Fitting a helical minibinder to an AraC effector-binding domain

This site posed a problem of mixed chemistry. Prolines and aromatic rings offered surfaces for hydrophobic packing, but among them lay acidic side chains, which are costly to bury without a polar partner. The target was an AraC effector-binding domain-containing protein from Actinomycetes, and the binder was a 69-residue minibinder. All structures and binding effects described here are model predictions, not experimental findings.

Target sequence: MGEPQVVERAAQPYAAIGRSVTMAQLGEVLPPLNARVADWLDEHGGRISGPPFWRYRVIDMERELRVDVGFPTETVLDGDDEVSTGELPAGRYVDVVHHGHPDTLVGATADLLAWAEAQGLVFDRHDGPDGDVWESRLEFYLTDPDDEPDLGAWDTELAFKLA

Starting binder: MLNMTKEERKEFLFEQYERLLKIYEEYKNTDDRKKRWELYLGIYQTIRIIYGFVPHDEVKEWLKELREQ

Each mutant was built on the current lead, the best design up to that point, and compared with it. Changes were always in the binder, and the target's residues are marked as such.

Mutant 1. Y to N at position 27 and R to K at position 33 altered a ring resting on target P145 and an arginine salt-bridged to target D144 and D146. With these in the binder, predicted affinity fell sharply. No reliable binding pose emerged. Lysine kept the charge, so the lost ring was a plausible cause, though neither change was tested alone.

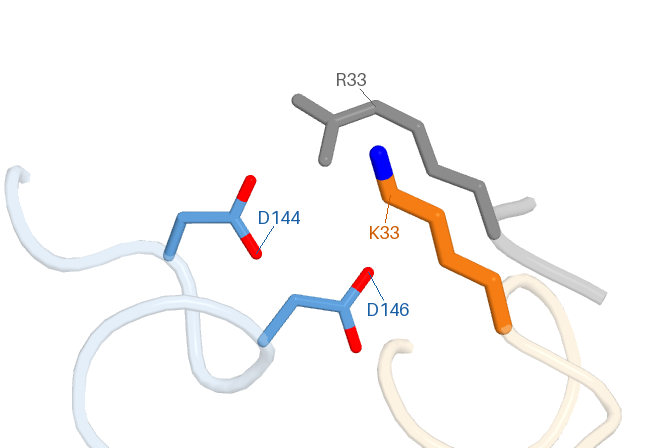
R to K at position 33 near target D144 and D146, with the old side chain gray, the new one orange and target residues blue. Only one of the repeated predictions is pictured each time, with dashes for its possible hydrogen bonds; the description keeps to bonds found in a majority of the models.

Mutant 2. M to G at position 1 came with R to K at position 48. M1 had grazed target M61 and E62, while R48 had hydrogen-bonded to target Y56, leaned on L105 and formed a salt bridge with E139. Against the current lead, modelled binding was stronger. K48 kept the same partners and G1 only brushed target E62, so the contacts did not explain the gain. Both changes were carried forward.

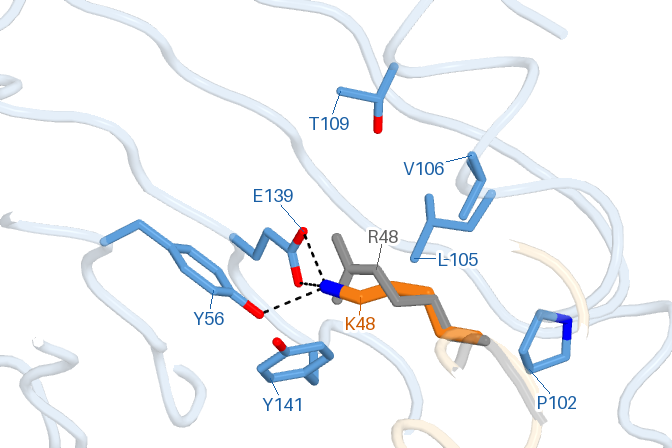
R to K at position 48, with target Y56, L105 and E139.

Mutant 3. Y to L at position 27 and R to Y at position 36 replaced residues lying against target P145; R36 had also paired with target D146. The model suggested that this mutant may well bind far less avidly. It could not be placed with confidence, perhaps because leucine lacked a flat face for the proline and tyrosine lacked a charge for the aspartate.

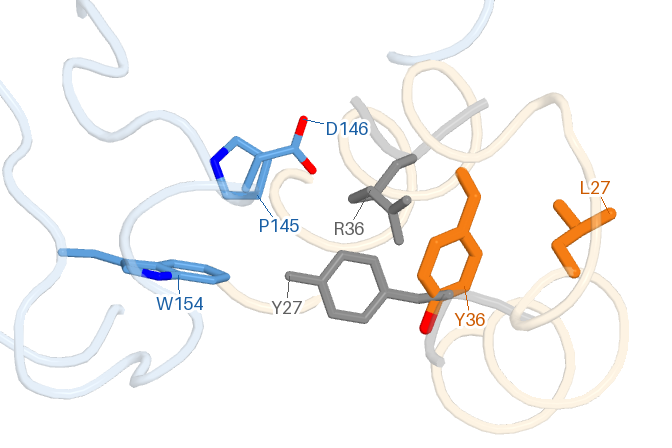
R to Y at position 36 and Y to L at position 27, overlaid on the lead's pose near target P145 and D146.

Mutant 4. R to V at position 19 and E to K at position 38 were tried next. R19 had lain against target G27 and E28, and E38 against target P31 and P32. Binding dropped steeply, per the model. V19 hardly reached target E28, K38 shifted to target P32 and A35, and binder F12 lost target A24. A new salt bridge from binder K22 to target E28 apparently could not offset the disturbed packing.

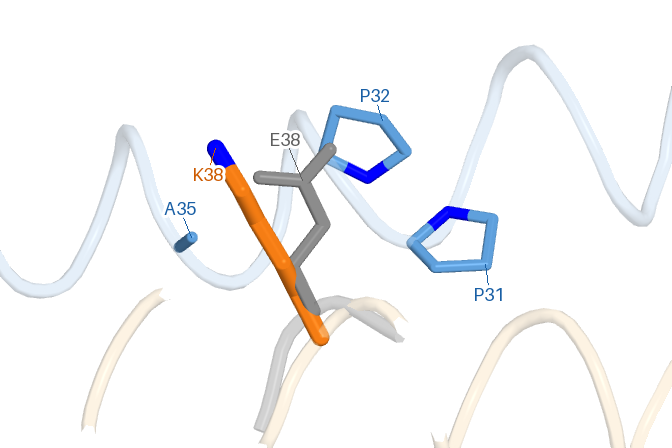
E to K at position 38, with target P31, P32 and A35.

Mutant 5. W to I at position 37 was paired with Y to F at position 44. W37 had covered target P52, D144 and P145; Y44 had sat among target P102, Y141 and W154, hydrogen-bonding to T156. Predicted affinity turned out lower. I37 kept only a slight touch on target P52, and F44 stayed in place without the hydrogen bond. Either loss could have been responsible.

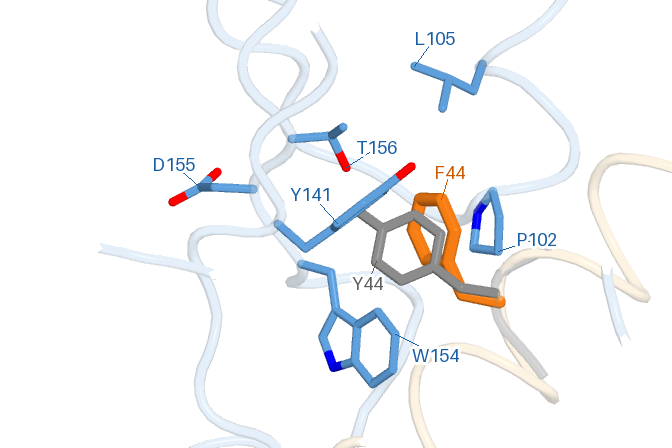
Y to F at position 44, with target P102, Y141, W154 and T156.

Mutant 6. L to Y at position 2 and R to L at position 36 altered a light contact with target M61 and E62 and the arginine serving target P145 and D146. Under these changes, the modelled interface became much weaker. No dependable pose was found, and the lost salt bridge was again a suspect.

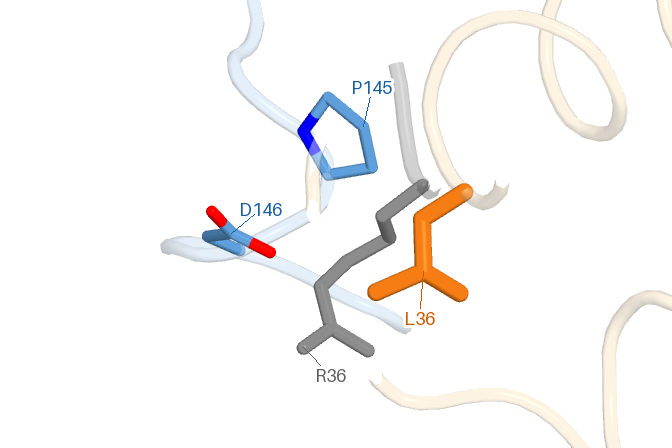
R to L at position 36, with target P145 and D146.

Mutant 7. R to K at position 19 accompanied Y to F at position 40. R19 had contacted target G27 and E28; Y40 had met target P145 and W154 and hydrogen-bonded to the T143 backbone. With both in the binder, predicted affinity held, and the lead stayed. K19 formed a salt bridge with target E28, while F40 kept the ring contacts. The hydroxyl was either dispensable or compensated for.

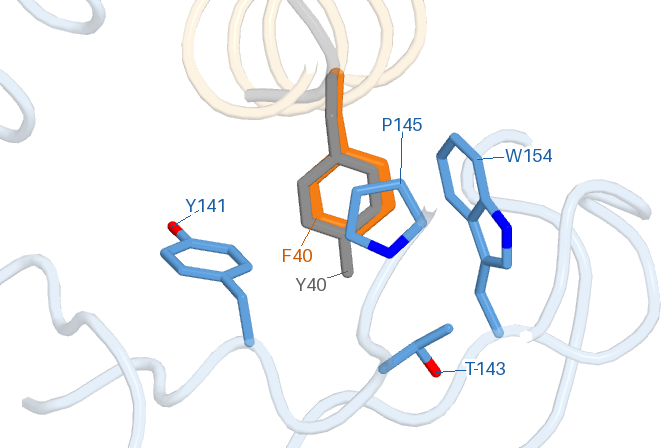
Y to F at position 40, with target T143, P145 and W154.

Mutant 8. E to D at position 38 and Y to L at position 51 replaced residues touching target P31 and P32 and target D103, respectively. Relative to the current lead, computed binding was far weaker. D38 only skimmed the prolines, and although L51 reached target D103 and V106, binder K48 lost target L105. Aspartate kept the charge, so its shorter reach may have mattered.

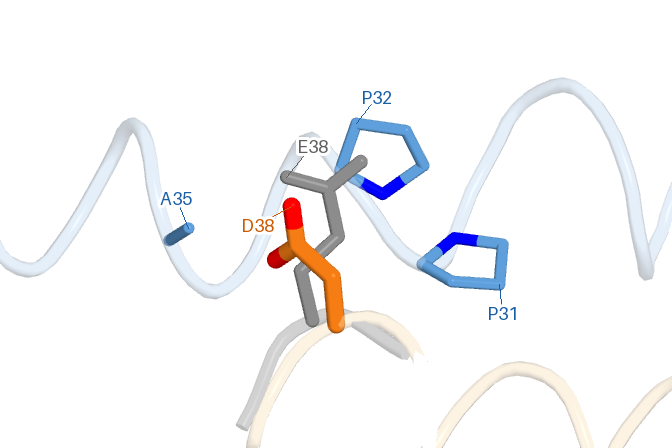
E to D at position 38, with target P31, P32 and A35.

Mutant 9. Y to H at position 44 came with H to R at position 56. Y44 had hydrogen-bonded to target T156 from among P102, Y141 and W154, and binder H56 had bonded to the target's D103 backbone. By prediction, this mutant may well bind more avidly. H44 kept both the packing and the hydrogen bond that phenylalanine had lacked. R56 added a salt bridge to target D103, and binder Q45 gained a bond to target E139. Better polar pairing probably helped, and both changes were carried forward.

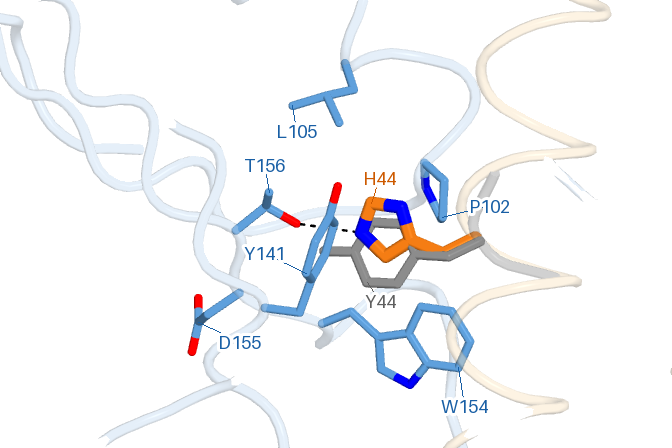
Y to H at position 44, with target P102, Y141, W154 and T156.

Mutant 10. R to Y at position 36 was tried with K to S at position 48, replacing the partners of target D146 and E139. Modelled binding dropped heavily. The binder had no convincing pose, plausibly because neither new side chain could balance an acid.

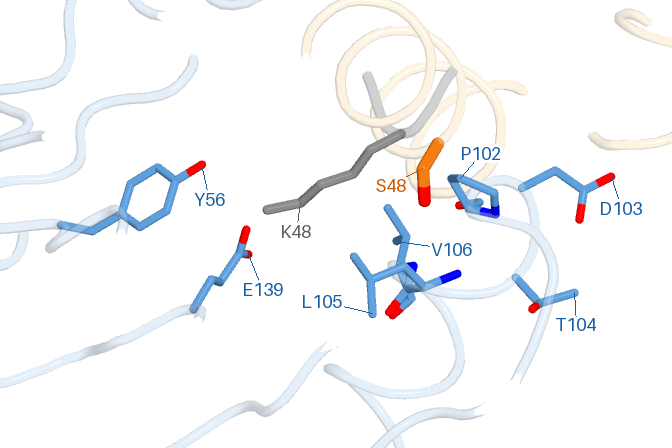
K to S at position 48, overlaid on the lead's pose near target Y56, L105 and E139.

Mutant 11. W to D at position 37 and Q to K at position 45 altered the ring over target P52, D144 and P145 and a glutamine that touched target W54 and bonded to E139 and Y141. Computed affinity turned out far lower. The pose was uncertain. Aspartate may have been repelled by the acidic loop, while lysine could not reproduce an amide's hydrogen bonding.

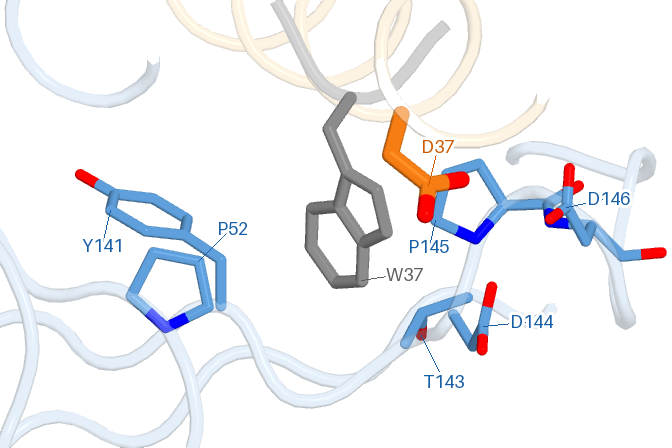
W to D at position 37, overlaid on the lead's pose near target P52, D144 and P145.

Mutant 12. K to H at position 48 and Y to K at position 51 replaced the lysine engaging target Y56, L105 and E139 and the ring beside target D103. The interface was predicted to become much weaker. No trustworthy pose resulted. Histidine, shorter and mostly neutral, was probably a poor partner for target E139, though the lost ring may also have counted.

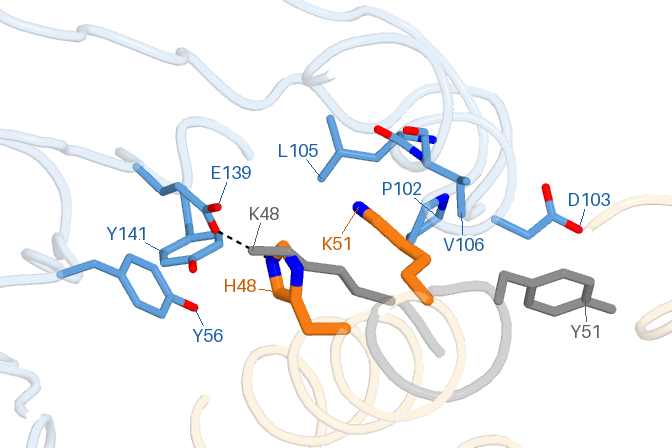
K to H at position 48 and Y to K at position 51, with target Y56, D103 and E139.

Mutant 13. R to L at position 19 was combined with K to R at position 34. R19 had touched target E28 and bonded to the G27 backbone, and K34 had paired with target D39. When these went into the binder, predicted affinity rose. L19 still rested on target E28, while R34 lay along target A35 and A38 and bridged both D39 and D42. Arginine's broad charged group may have suited the neighbouring acids, and both changes were carried forward.

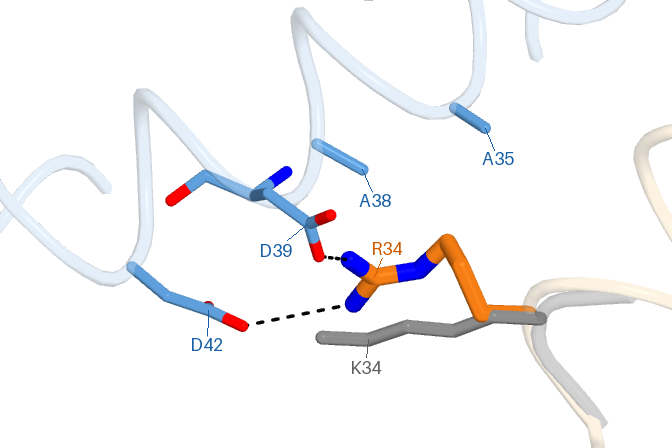
K to R at position 34, with target A35, A38, D39 and D42.

Mutant 14. R to Y at position 33 and W to Y at position 37 altered the salt bridges to target D144 and D146 and the ring over target P52, D144 and P145. Against the current lead, modelled binding was about equivalent, so the lead stayed. Y33 scarcely met target D146, but Y37 still covered both prolines. The charge at 33 seemed expendable here, and a ring seemed sufficient at 37.

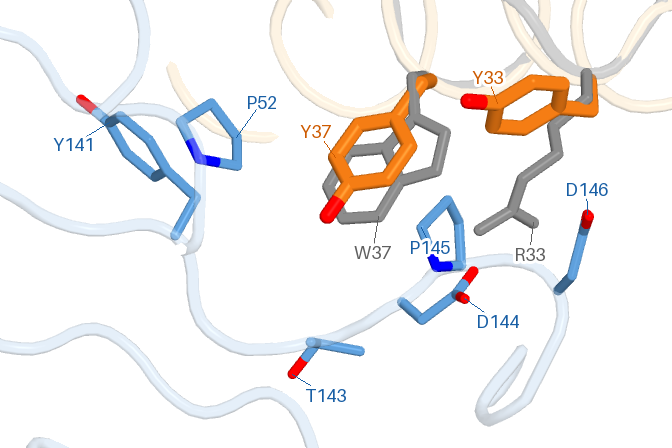
W to Y at position 37 and R to Y at position 33, with target P52, D144, P145 and D146.

Mutant 15. L to F at position 41 came with I to V at position 47. L41 had contacted target P31, N34 and Y141, and I47 target H101, P102 and D103. The prediction was that this mutant may well bind less avidly. F41 additionally reached target P52 and W54, but V47 lost target H101 and binder R34 lost its bridge to target D42. The larger ring may have nudged the helix out of place.

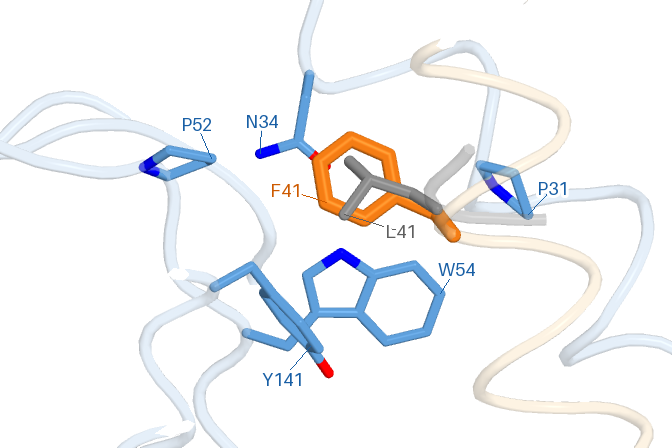
L to F at position 41, with target P31, N34, P52, W54 and Y141.

Mutant 16. R to Y at position 33 was tried with R to D at position 36, replacing the arginines facing target D144, P145 and D146. Binding dropped sharply, per the model. No pose was credible. Since tyrosine at 33 had been tolerated in mutant 14, the likelier cause was D36, an acid set against target D146.

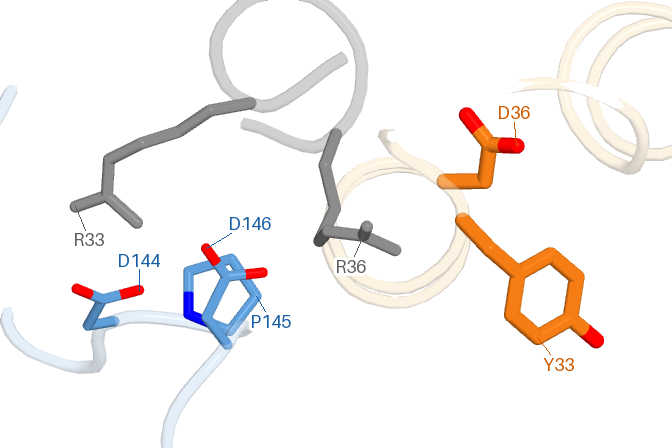
R to D at position 36 and R to Y at position 33, overlaid on the lead's pose near target D144, P145 and D146.

Mutant 17. E to V at position 38 and G to I at position 42 replaced the glutamate on target P31 and P32 and a glycine just grazing target G27 and P31. Predicted affinity turned out much lower. V38 kept both prolines and I42 pressed against target G27 and P31, but binder R34 lost target A35 and A38. The branched side chains may have crowded a close approach between helices.

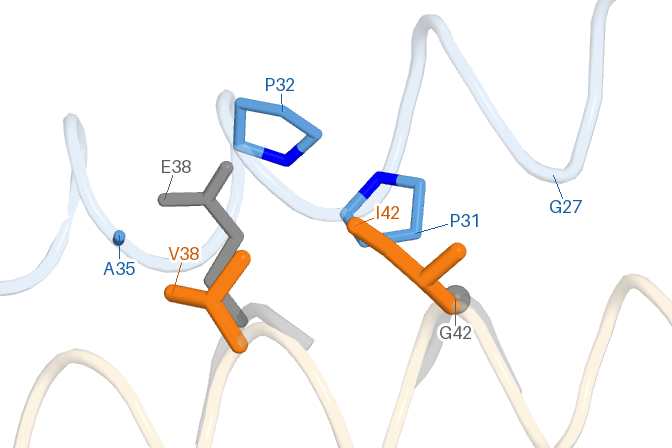
E to V at position 38 and G to I at position 42, with target G27, P31 and P32.

Mutant 18. Q to I at position 16 and K to D at position 48 altered a hydrogen-bonding partner of the target's A24 backbone and the lysine paired with target E139. Under these changes, the computed interface became far weaker. The model could not settle on a pose. Repulsion between D48 and target E139 was a likely reason, perhaps compounded by the lost hydrogen bond.

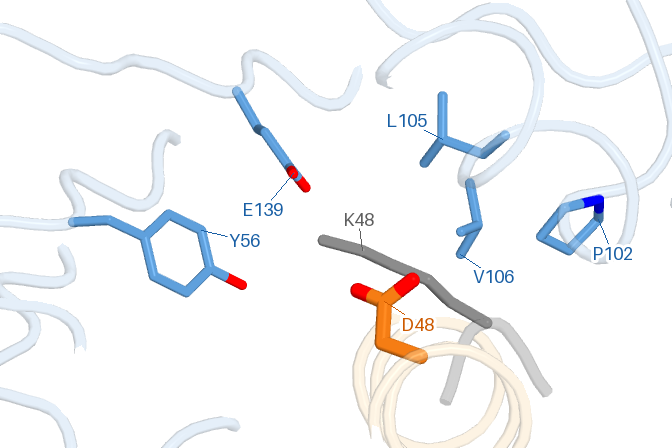
K to D at position 48, with target Y56, L105, V106 and E139.

The best design overall was mutant 13, which had accumulated G1, L19, R34, H44, K48 and R56. It had a confidently modelled interface and was predicted to bind far better than the starting binder.

Final binder: GLNMTKEERKEFLFEQYELLLKIYEEYKNTDDRRKRWELYLGIHQTIKIIYGFVPRDEVKEWLKELREQ

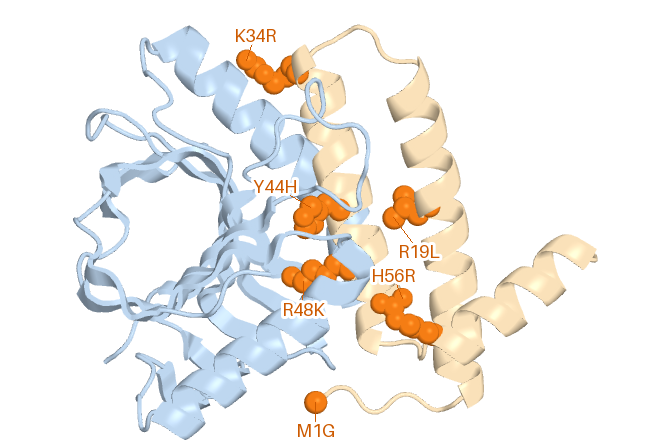
The final complex, with the target pale blue, the binder pale orange and side chains that differ from the start as orange spheres.

The predictions favored an interface carried by the binder's second helix, with positive charges facing the target's acids: R34 at target D39 and D42, R36 at D146 and K48 at E139, joined by R56 from the third helix at D103. Between them, they favored rings at binder positions 27, 37 and 40 against target P145, and a ring able to hydrogen-bond to target T156 at position 44. The better designs also kept E38 against the target's prolines, L41 and I47 for packing, a tiny G42, the polar Q45 and the ring of Y51. Positions 19 and 33 appeared more forgiving.

The predictions argued against neutral or acidic residues at 36 and 48, non-aromatic residues at 27 and 37, replacement of E38, and added bulk at 41 or 42. Because every mutant carried two changes, these preferences remained inferences from pairs.